Fitting a nanobody to a PIN domain

An aspartate on one of the target's helices makes a distinctive landmark, with more acidic residues on one side of it and a patch of isoleucines on the other. The target is a PIN domain-containing protein from Alphaproteobacteria, possibly one domain of a longer chain, and the binder is a nanobody. Computation alone supplies the structures and decides whether each change strengthens, weakens or maintains binding.

Target sequence: MASKPPVAVYDACVLYPFHLRNVLIQCAFDGLVEARWTDDIHDEWIRNLAANTQALPIERLIATRNRMKAVLPDADVSDYHRLIRNLRLPDLDDRHVLAAAIAGKASLIVTWNLRDFPGKRPCFLRCNQPVSG

Starting nanobody: QVQLQESGGGLVQAGGSLRLSCAASGSVTIPPKMGWYRQAPGKQRELLASIRFTLITEYADSVKDRFTISRDNAKNTVYLQINSLKPEDTAVYYCNSLEPIRRGRYDEYWGQGTQVTVSS

Predicted structure:
Amino acid sequence: MASKPPVAVYDACVLYPFHLRNVLIQCAFDGLVEARWTDDIHDEWIRNLAANTQALPIERLIATRNRMKAVLPDADVSDYHRLIRNLRLPDLDDRHVLAAAIAGKASLIVTWNLRDFPGKRPCFLRCNQPVSG
Amino acid sequence: QVQLQESGGGLVQAGGSLRLSCAASGSVTIPPKMGWYRQAPGKQRELLASIRFTLITEYADSVKDRFTISRDNAKNTVYLQINSLKPEDTAVYYCNSLEPIRRGRYDEYWGQGTQVTVSS
């Protein structure tokens, strides 16, 4: 085991599925990874679940997010919006996740959203530097 | 086609309170984030408070102890309770709302504003 776990931002798409979310939280709680997330990331998976699953009221999803924050209190990244304005990415929708990785000093982003391999497994993207335009 | 209608402004004596309301109509989805700004004559528009549909709030330091933002997601309405008003709070108060375009991207929409005037 490494003496220092990697620091990883969890993207909304990997927090959306119930079982994957629980595995990722357990991994972070057990110290295998230092998880990072933002309120924008939480809002995204909550909004998508509420829209796609009529039996899940937003109030329950908010309570779930609050429990996640309580279990992993060091995961919150909050000072990243200034970075968004300076980022130039091919997919503008990914700016907030990359900004969160920079602000949270994460070396990894856990996401399905890779150009070469969408969809079937979590993907890890090493965060080296902001893309310049 | 999001439209924002502010209400609740007016003339109030120093030390008084007002409750501003802003209803969003024409949005297909719940607005992810709504906020209140103000602009006094000759000054820049300043953010006062914002609130996410998940009820997380942010406040400007200058108003944190006197202003309270809240929202009713069922009505797509945001409120600003403004207490202990001072003459320097005199301004036009604007509501804004974010409308999602795509993942992580939003258009901003603004109301016409409501005047708050605080007499000494």
């Amino acid at each position: 085991m490494a003496s220092k776990p990697p620091v990883a931002v969890y993207d909304a798409c990997v927090l959306y599925p119930f079982h994957l979310r629980n595995v990722l939280i357990q991994c972070a709680f057990d110290g295998l990874v230092e998880a990072r997330w933002t309120d924008d990331i939480h809002d995204e998976w909550i909004r998508n679940l509420a829209a796609n699953t009529q039996a899940l009221p937003i109030e329950r999803l908010i309570a779930t997010r609050n429990r996640m924050k309580a279990v992993l209190p060091d995961a919150d990244v909050s000072d990243y919006h200034r970075l968004i304005r300076n980022l130039r990415l091919p997919d503008l929708d990914d700016r907030h996740v990359l900004a969160a990785a920079i602000a949270g000093k994460a070396s990894l982003i856990v996401t399905w959203n890779l150009r070469d391999f969408p969809g079937k497994r979590p993907c890890f993207l090493r965060c080296n530097q902001p893309v310049s335009g | 086609q999001v439209q924002l209608q502010e209400s609740g402004g007016g003339l109030v004596q120093a030390g008084g309170s007002l409750r501003l309301s802003c209803a969003a109509s024409g949005s297909v989805t719940i607005p992810p984030k709504m906020g209140w700004y103000r602009q006094a004559p000759g000054k820049q528009r300043e953010l006062l408070a914002s609130i996410r549909f998940t009820l997380i709030t942010e406040y400007a330091d200058s108003v944190k102890d006197r202003f309270t933002i809240s929202r009713d997601n069922a009505k797509n309405t945001v409120y600003l309770q403004i207490n202990s008003l001072k003459p320097e709070d005199t301004a036009v108060y604007y509501c804004n709302s974010l409308e999602p375009i795509r993942r992580g991207r939003y258009d901003e929409y603004w109301g016409q504003g409501t005047q708050v005037t605080v007499s000494s």

Numbering runs sequentially along each chain, with no antibody scheme. That aspartate is the target's Asp43, and the nanobody's CDR2 loop meets it with Arg52, Phe53 and Thr54. CDR1 lies against target Arg47, while CDR3 reaches toward Glu44, Leu92 and Asp93. Each variant is made from, and compared with, the best design so far, called the reference. All mutations are in the nanobody.

P31V + R103Y leaves predicted binding about the same. In CDR1, Pro31 only grazes target Arg47, and valine makes no lasting contact. In CDR3, Arg103 gives up salt bridges to target Asp11, Glu44 and Asp94, and the tyrosine rests on Leu92 instead. The new hydrophobic contact may offset the lost charge pairing, but the variant is not kept.

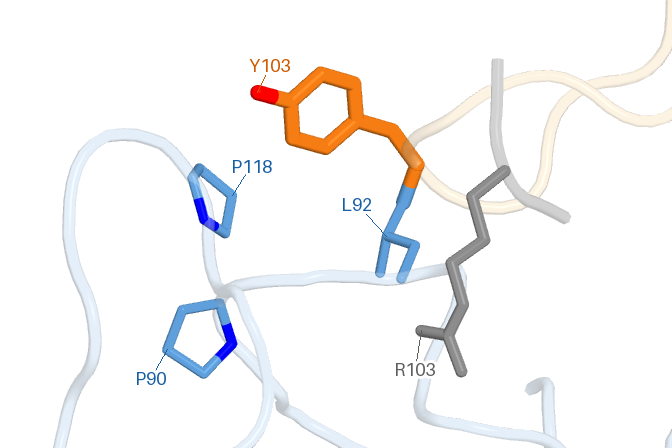
R103Y near target Pro90, Leu92 and Pro118, with the old binder laid onto the new pose; in close-ups the old side chain is gray, the new one orange and the target blue. Throughout, dashed lines are the polar contacts of just the one model drawn; some don't hold up in repeat predictions, and the text doesn't count them.

With R103K + R105Q, predicted affinity again hardly moves. Lysine retains the salt bridge to target Glu44 but not those to Asp11 and Asp94, and glutamine loses Arg105's contact with Leu92. Binder Arg102 lets go of target Asp93 while the backbone of Gly104 picks it up. CDR3 seems able to rearrange at little cost, and the reference stands.

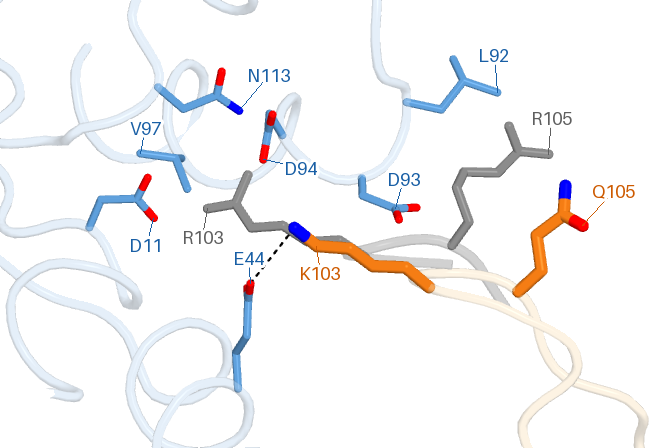
R103K + R105Q among target Asp11, Glu44, Leu92, Asp93 and Asp94.

I56V makes no real difference to predicted binding. This CDR2 isoleucine lies against target Asp39 and Arg65, and valine, one carbon shorter, touches only Asp39. The extra reach appears dispensable, though removing it earns the variant no place as the reference.

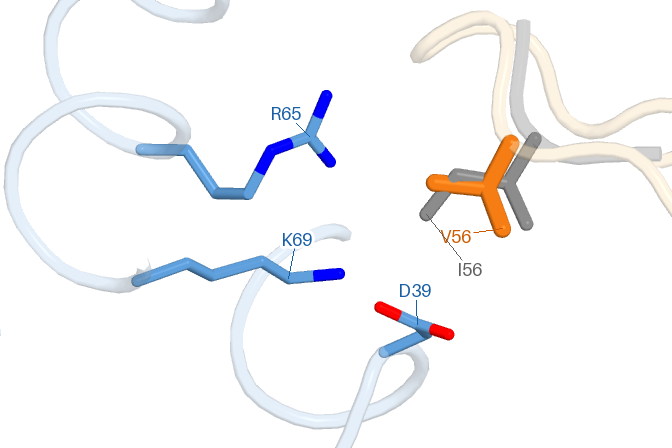
I56V beside target Asp39, Arg65 and Lys69.

For I30Q + F53Y, the model finds binding essentially unchanged. Gln30 hydrogen-bonds to target Arg47 and lies along it, where Ile30 offers a backbone bond. Phe53 nestles among target Asp43, Ile46, Arg47 and Ile58, but tyrosine holds only Ile58. Other contacts with Arg47 come and go, so gains and losses may cancel. Neither mutation is carried forward.

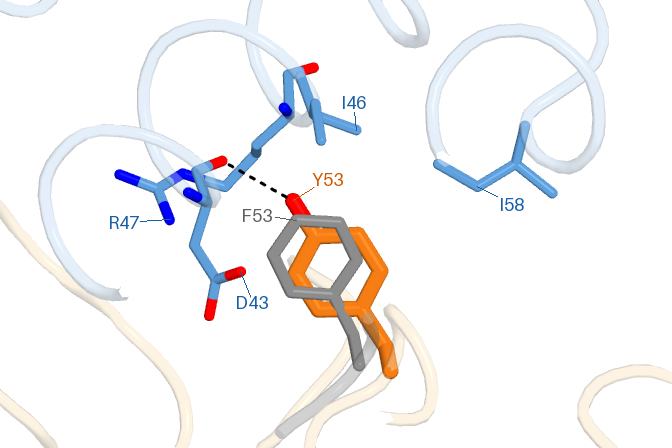
F53Y with target Asp43, Ile46, Arg47 and Ile58.

F53D makes predicted affinity fall sharply. The model can no longer place the nanobody with confidence, so there are no new contacts to inspect. The likely trouble is that a ring suited to the target's isoleucines becomes a small, charged group next to the equally negative Asp43.

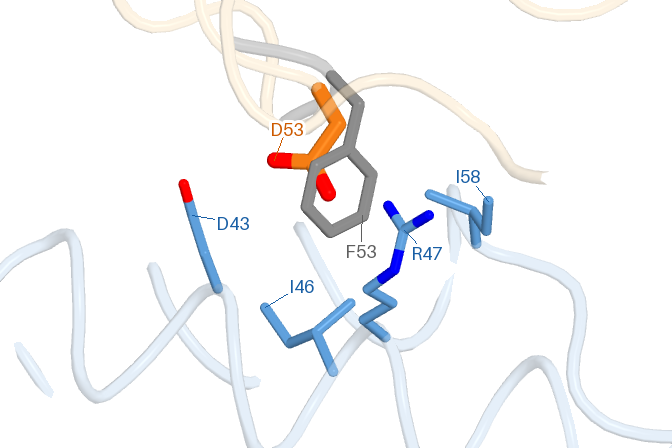
F53D laid onto the reference pose, near target Asp43, Ile46, Arg47 and Ile58.

R52K is predicted to bind far more weakly, with no reliable docking arrangement. Arg52 leans on target Asp39 and forms salt bridges with Asp40 and Asp43. Lysine keeps the charge, so shape probably matters too: arginine's broad, flat guanidinium group can span neighboring carboxylates more readily than a compact amine.

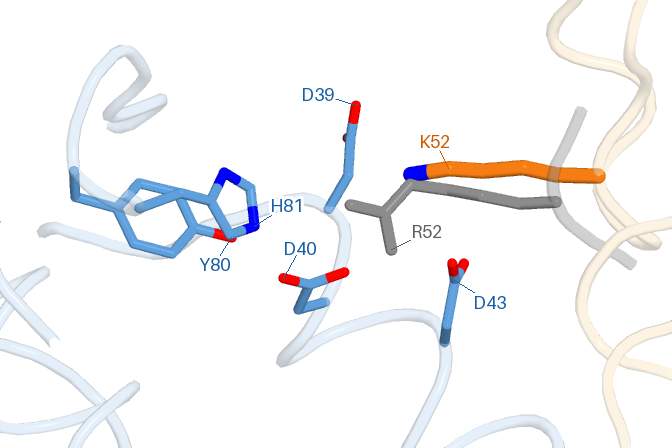
R52K by target Asp39, Asp40 and Asp43.

R105Y improves predicted binding and becomes the reference. Both side chains lie on target Leu92, but an aromatic ring plausibly makes a better partner for leucine than a flexible, charged chain does. The gain comes even though binder Thr29, Ile30 and Pro32 lose their contacts with target Arg47.

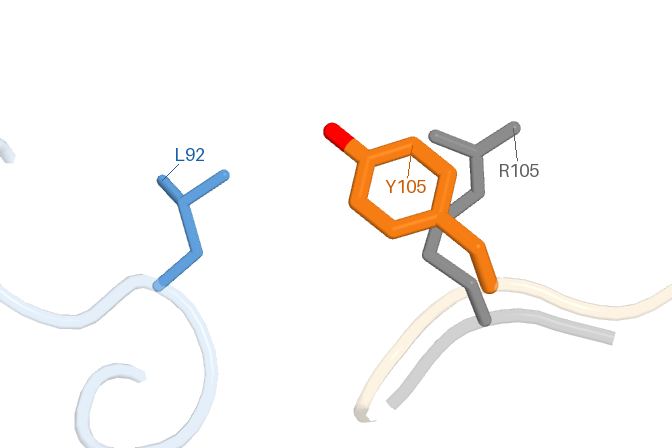
R105Y against target Leu92, with the old binder laid onto the new pose.

After R52N, the nanobody is much less likely to bind, by the model, and finds no convincing placement. Asparagine is short and neutral, so it cannot reproduce the salt bridges to target Asp40 and Asp43. Together with the lysine result, this suggests a need for arginine's reach, charge and shape in combination.

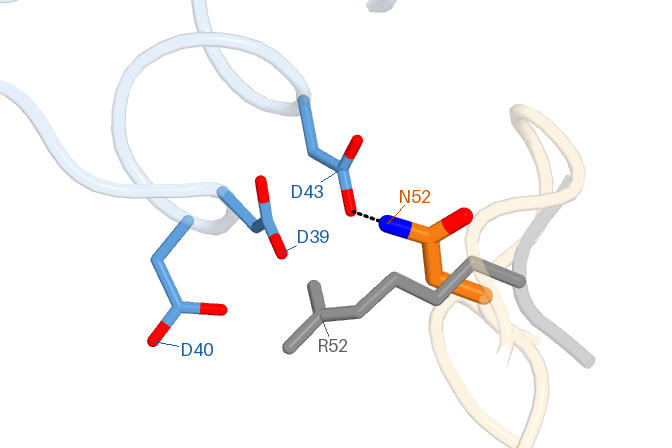
R52N facing target Asp39, Asp40 and Asp43.

I56Y + R103K greatly reduces predicted binding and leaves the pose uncertain. In the reference, Ile56 sits against target Asp39 and Arg65, and Arg103 pairs with Glu44 and Asp93. Since Lys103 is tolerated in an earlier variant, suspicion falls on a bulky tyrosine crowding CDR2, although the pair does not isolate it.

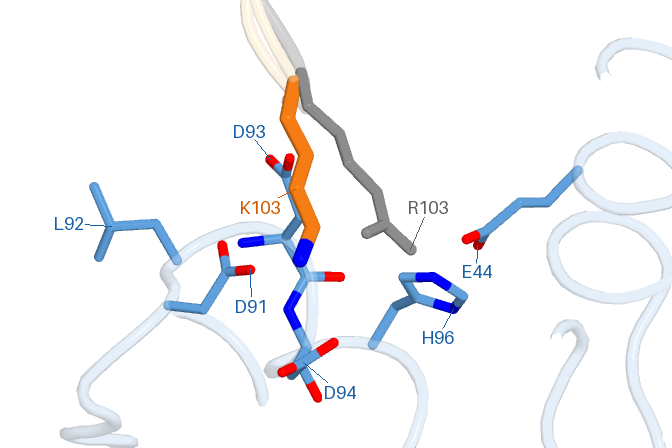
R103K laid onto the reference pose, near target Glu44, Asp93, Asp94 and His96.

Predicted affinity rises with P32H + I56V, and both mutations are carried forward. Pro32 has no steady partner in the reference, whereas histidine reaches target Asp43, and the backbone of binder Ile30 regains its hydrogen bond to Arg47. Val56 again keeps Asp39 and releases Arg65. Because I56V alone is neutral in the starting design, histidine is the likelier contributor, though it is not tested separately.

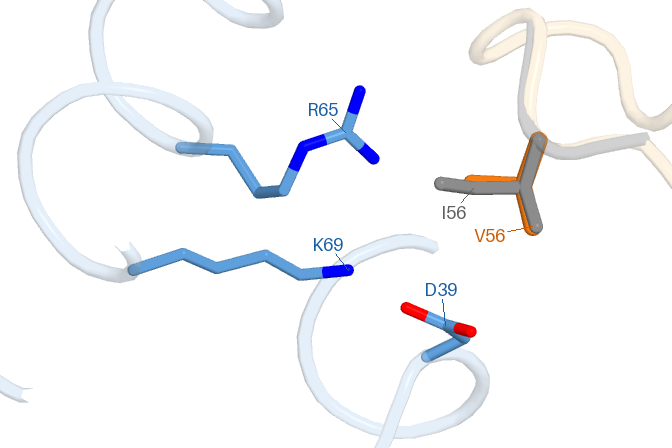
I56V alongside target Asp39, Arg65 and Lys69.

H32N + F53L is predicted to bind more weakly, so the reference stays. Asparagine only brushes target Asp43 and Arg47, in place of histidine's firmer contact with Asp43. Leucine still touches both but misses the target's Ile58, which phenylalanine reaches. A few contacts form elsewhere without making up the difference, and either smaller side chain could be responsible.

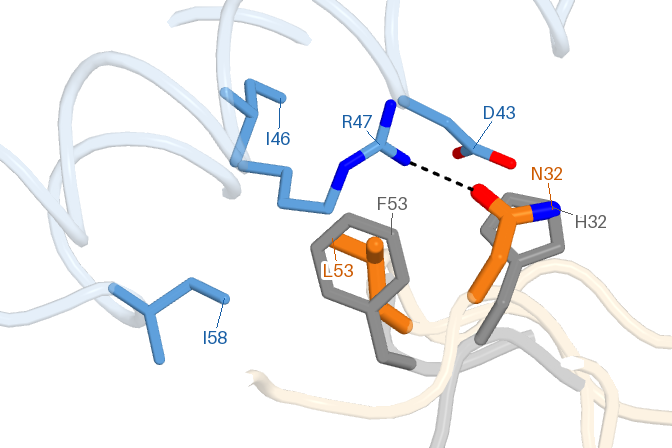
H32N + F53L around target Asp43, Ile46, Arg47 and Ile58.

K33I + E58K is more likely to bind, by the model, and takes over as the reference. Neither binder position holds a steady contact with the target before or after, so direct contacts do not explain the gain. Nearby, His32 trades its contact with target Asp43 for a hydrogen bond to Arg47. An indirect effect on loop shape or charge distribution is possible.

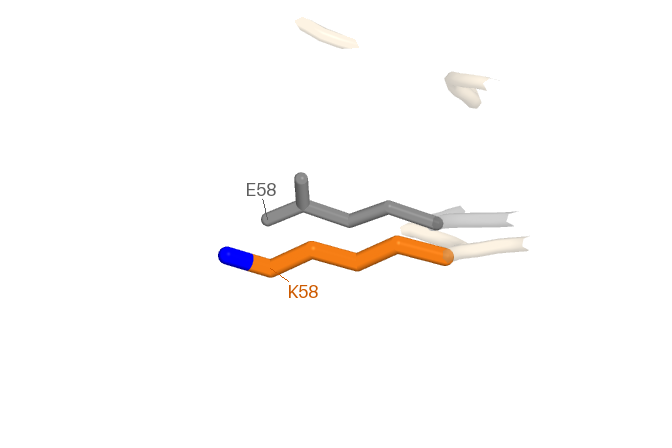
E58K, with no target residue close enough to be drawn.

F53Y + T54I brings a steep drop in predicted affinity, and no trustworthy pose emerges. Thr54 hydrogen-bonds to target Asp43 and Arg65 while touching Ile46 and Ile62. Isoleucine has no hydroxyl for those side-chain bonds and needs more room. Tyr53 is tolerated earlier alongside Gln30, which points toward the threonine's loss without proving it.

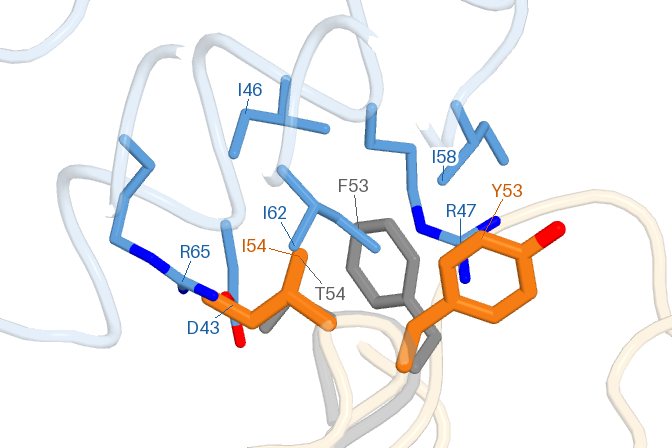
F53Y + T54I laid onto the reference pose, with target Asp43, Ile46, Ile58, Ile62 and Arg65.

Predicted binding is heavily reduced by F53G + Y105W, which the model cannot dock with confidence. Glycine removes the ring that sits against target Ile46 and Ile58. Tryptophan enlarges a side chain that now rests on both Ile84 and Leu92. The missing phenylalanine could be enough, given F53D, so the effect of tryptophan remains open.

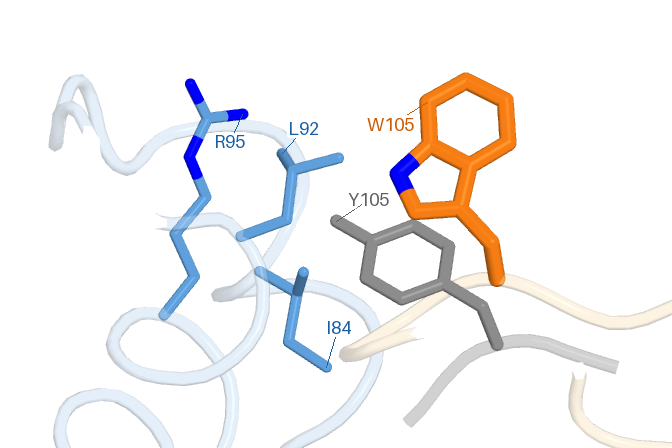
Y105W laid onto the reference pose, beside target Ile84, Leu92 and Arg95.

R52K + L55I is far less likely to bind, by the model, and again has no settled pose. It replaces the arginine bridging target Asp40 and Asp43 and reshapes a leucine that touches Ile62. R52K alone already causes a large predicted loss, so little can be concluded about Ile55.

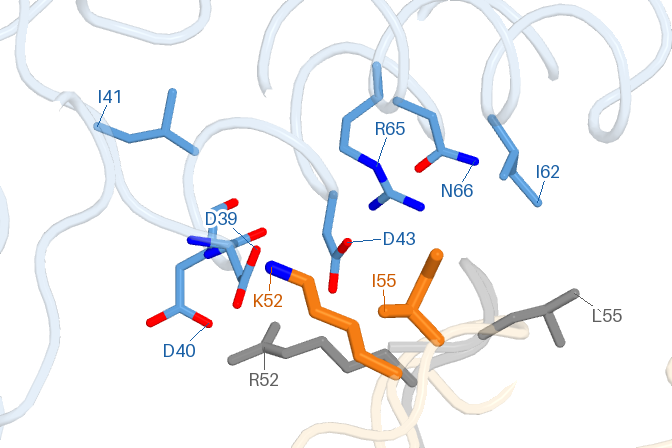
R52K + L55I laid onto the reference pose, near target Asp39, Asp40, Asp43 and Ile62.

The best design overall carries P32H + K33I + I56V + E58K + R105Y. It is predicted to bind much more tightly than the starting nanobody, with moderate confidence in the modelled interface.

Final nanobody: QVQLQESGGGLVQAGGSLRLSCAASGSVTIPHIMGWYRQAPGKQRELLASIRFTLVTKYADSVKDRFTISRDNAKNTVYLQINSLKPEDTAVYYCNSLEPIRRGYYDEYWGQGTQVTVSS

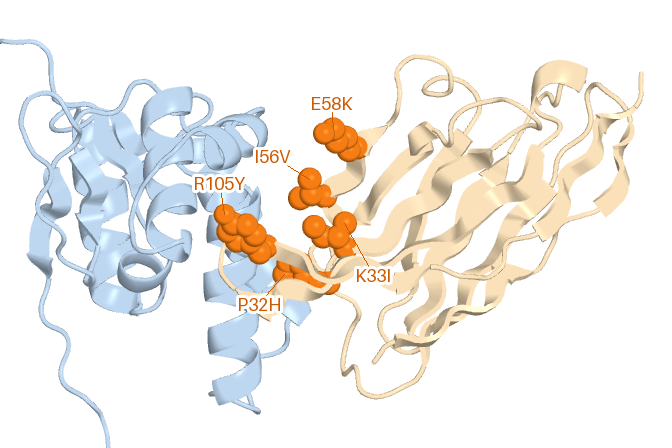
The final complex, with the target pale blue, the binder pale orange and the side chains that differ from the start as orange spheres.

Against this target, the predictions favor keeping the core of CDR2: Arg52 for the target's Asp40 and Asp43, an aromatic ring at 53, with phenylalanine covering Ile46 and Ile58, and probably Thr54 for its bonds to Asp43 and Arg65. A modest aliphatic side chain suits binder position 56. In CDR3, they favor tyrosine at 105 against the target's Ile84 and Leu92, while Arg102 and Arg103 meet an acidic patch that seems more forgiving. The best design also has His32 near target Arg47, plus Ile33 and Lys58, whose separate roles are unresolved. The predictions argue against replacing Arg52, even with lysine, and against a small or acidic residue at 53. More tentatively, they discourage bulk at 56 and losing the hydroxyl at 54.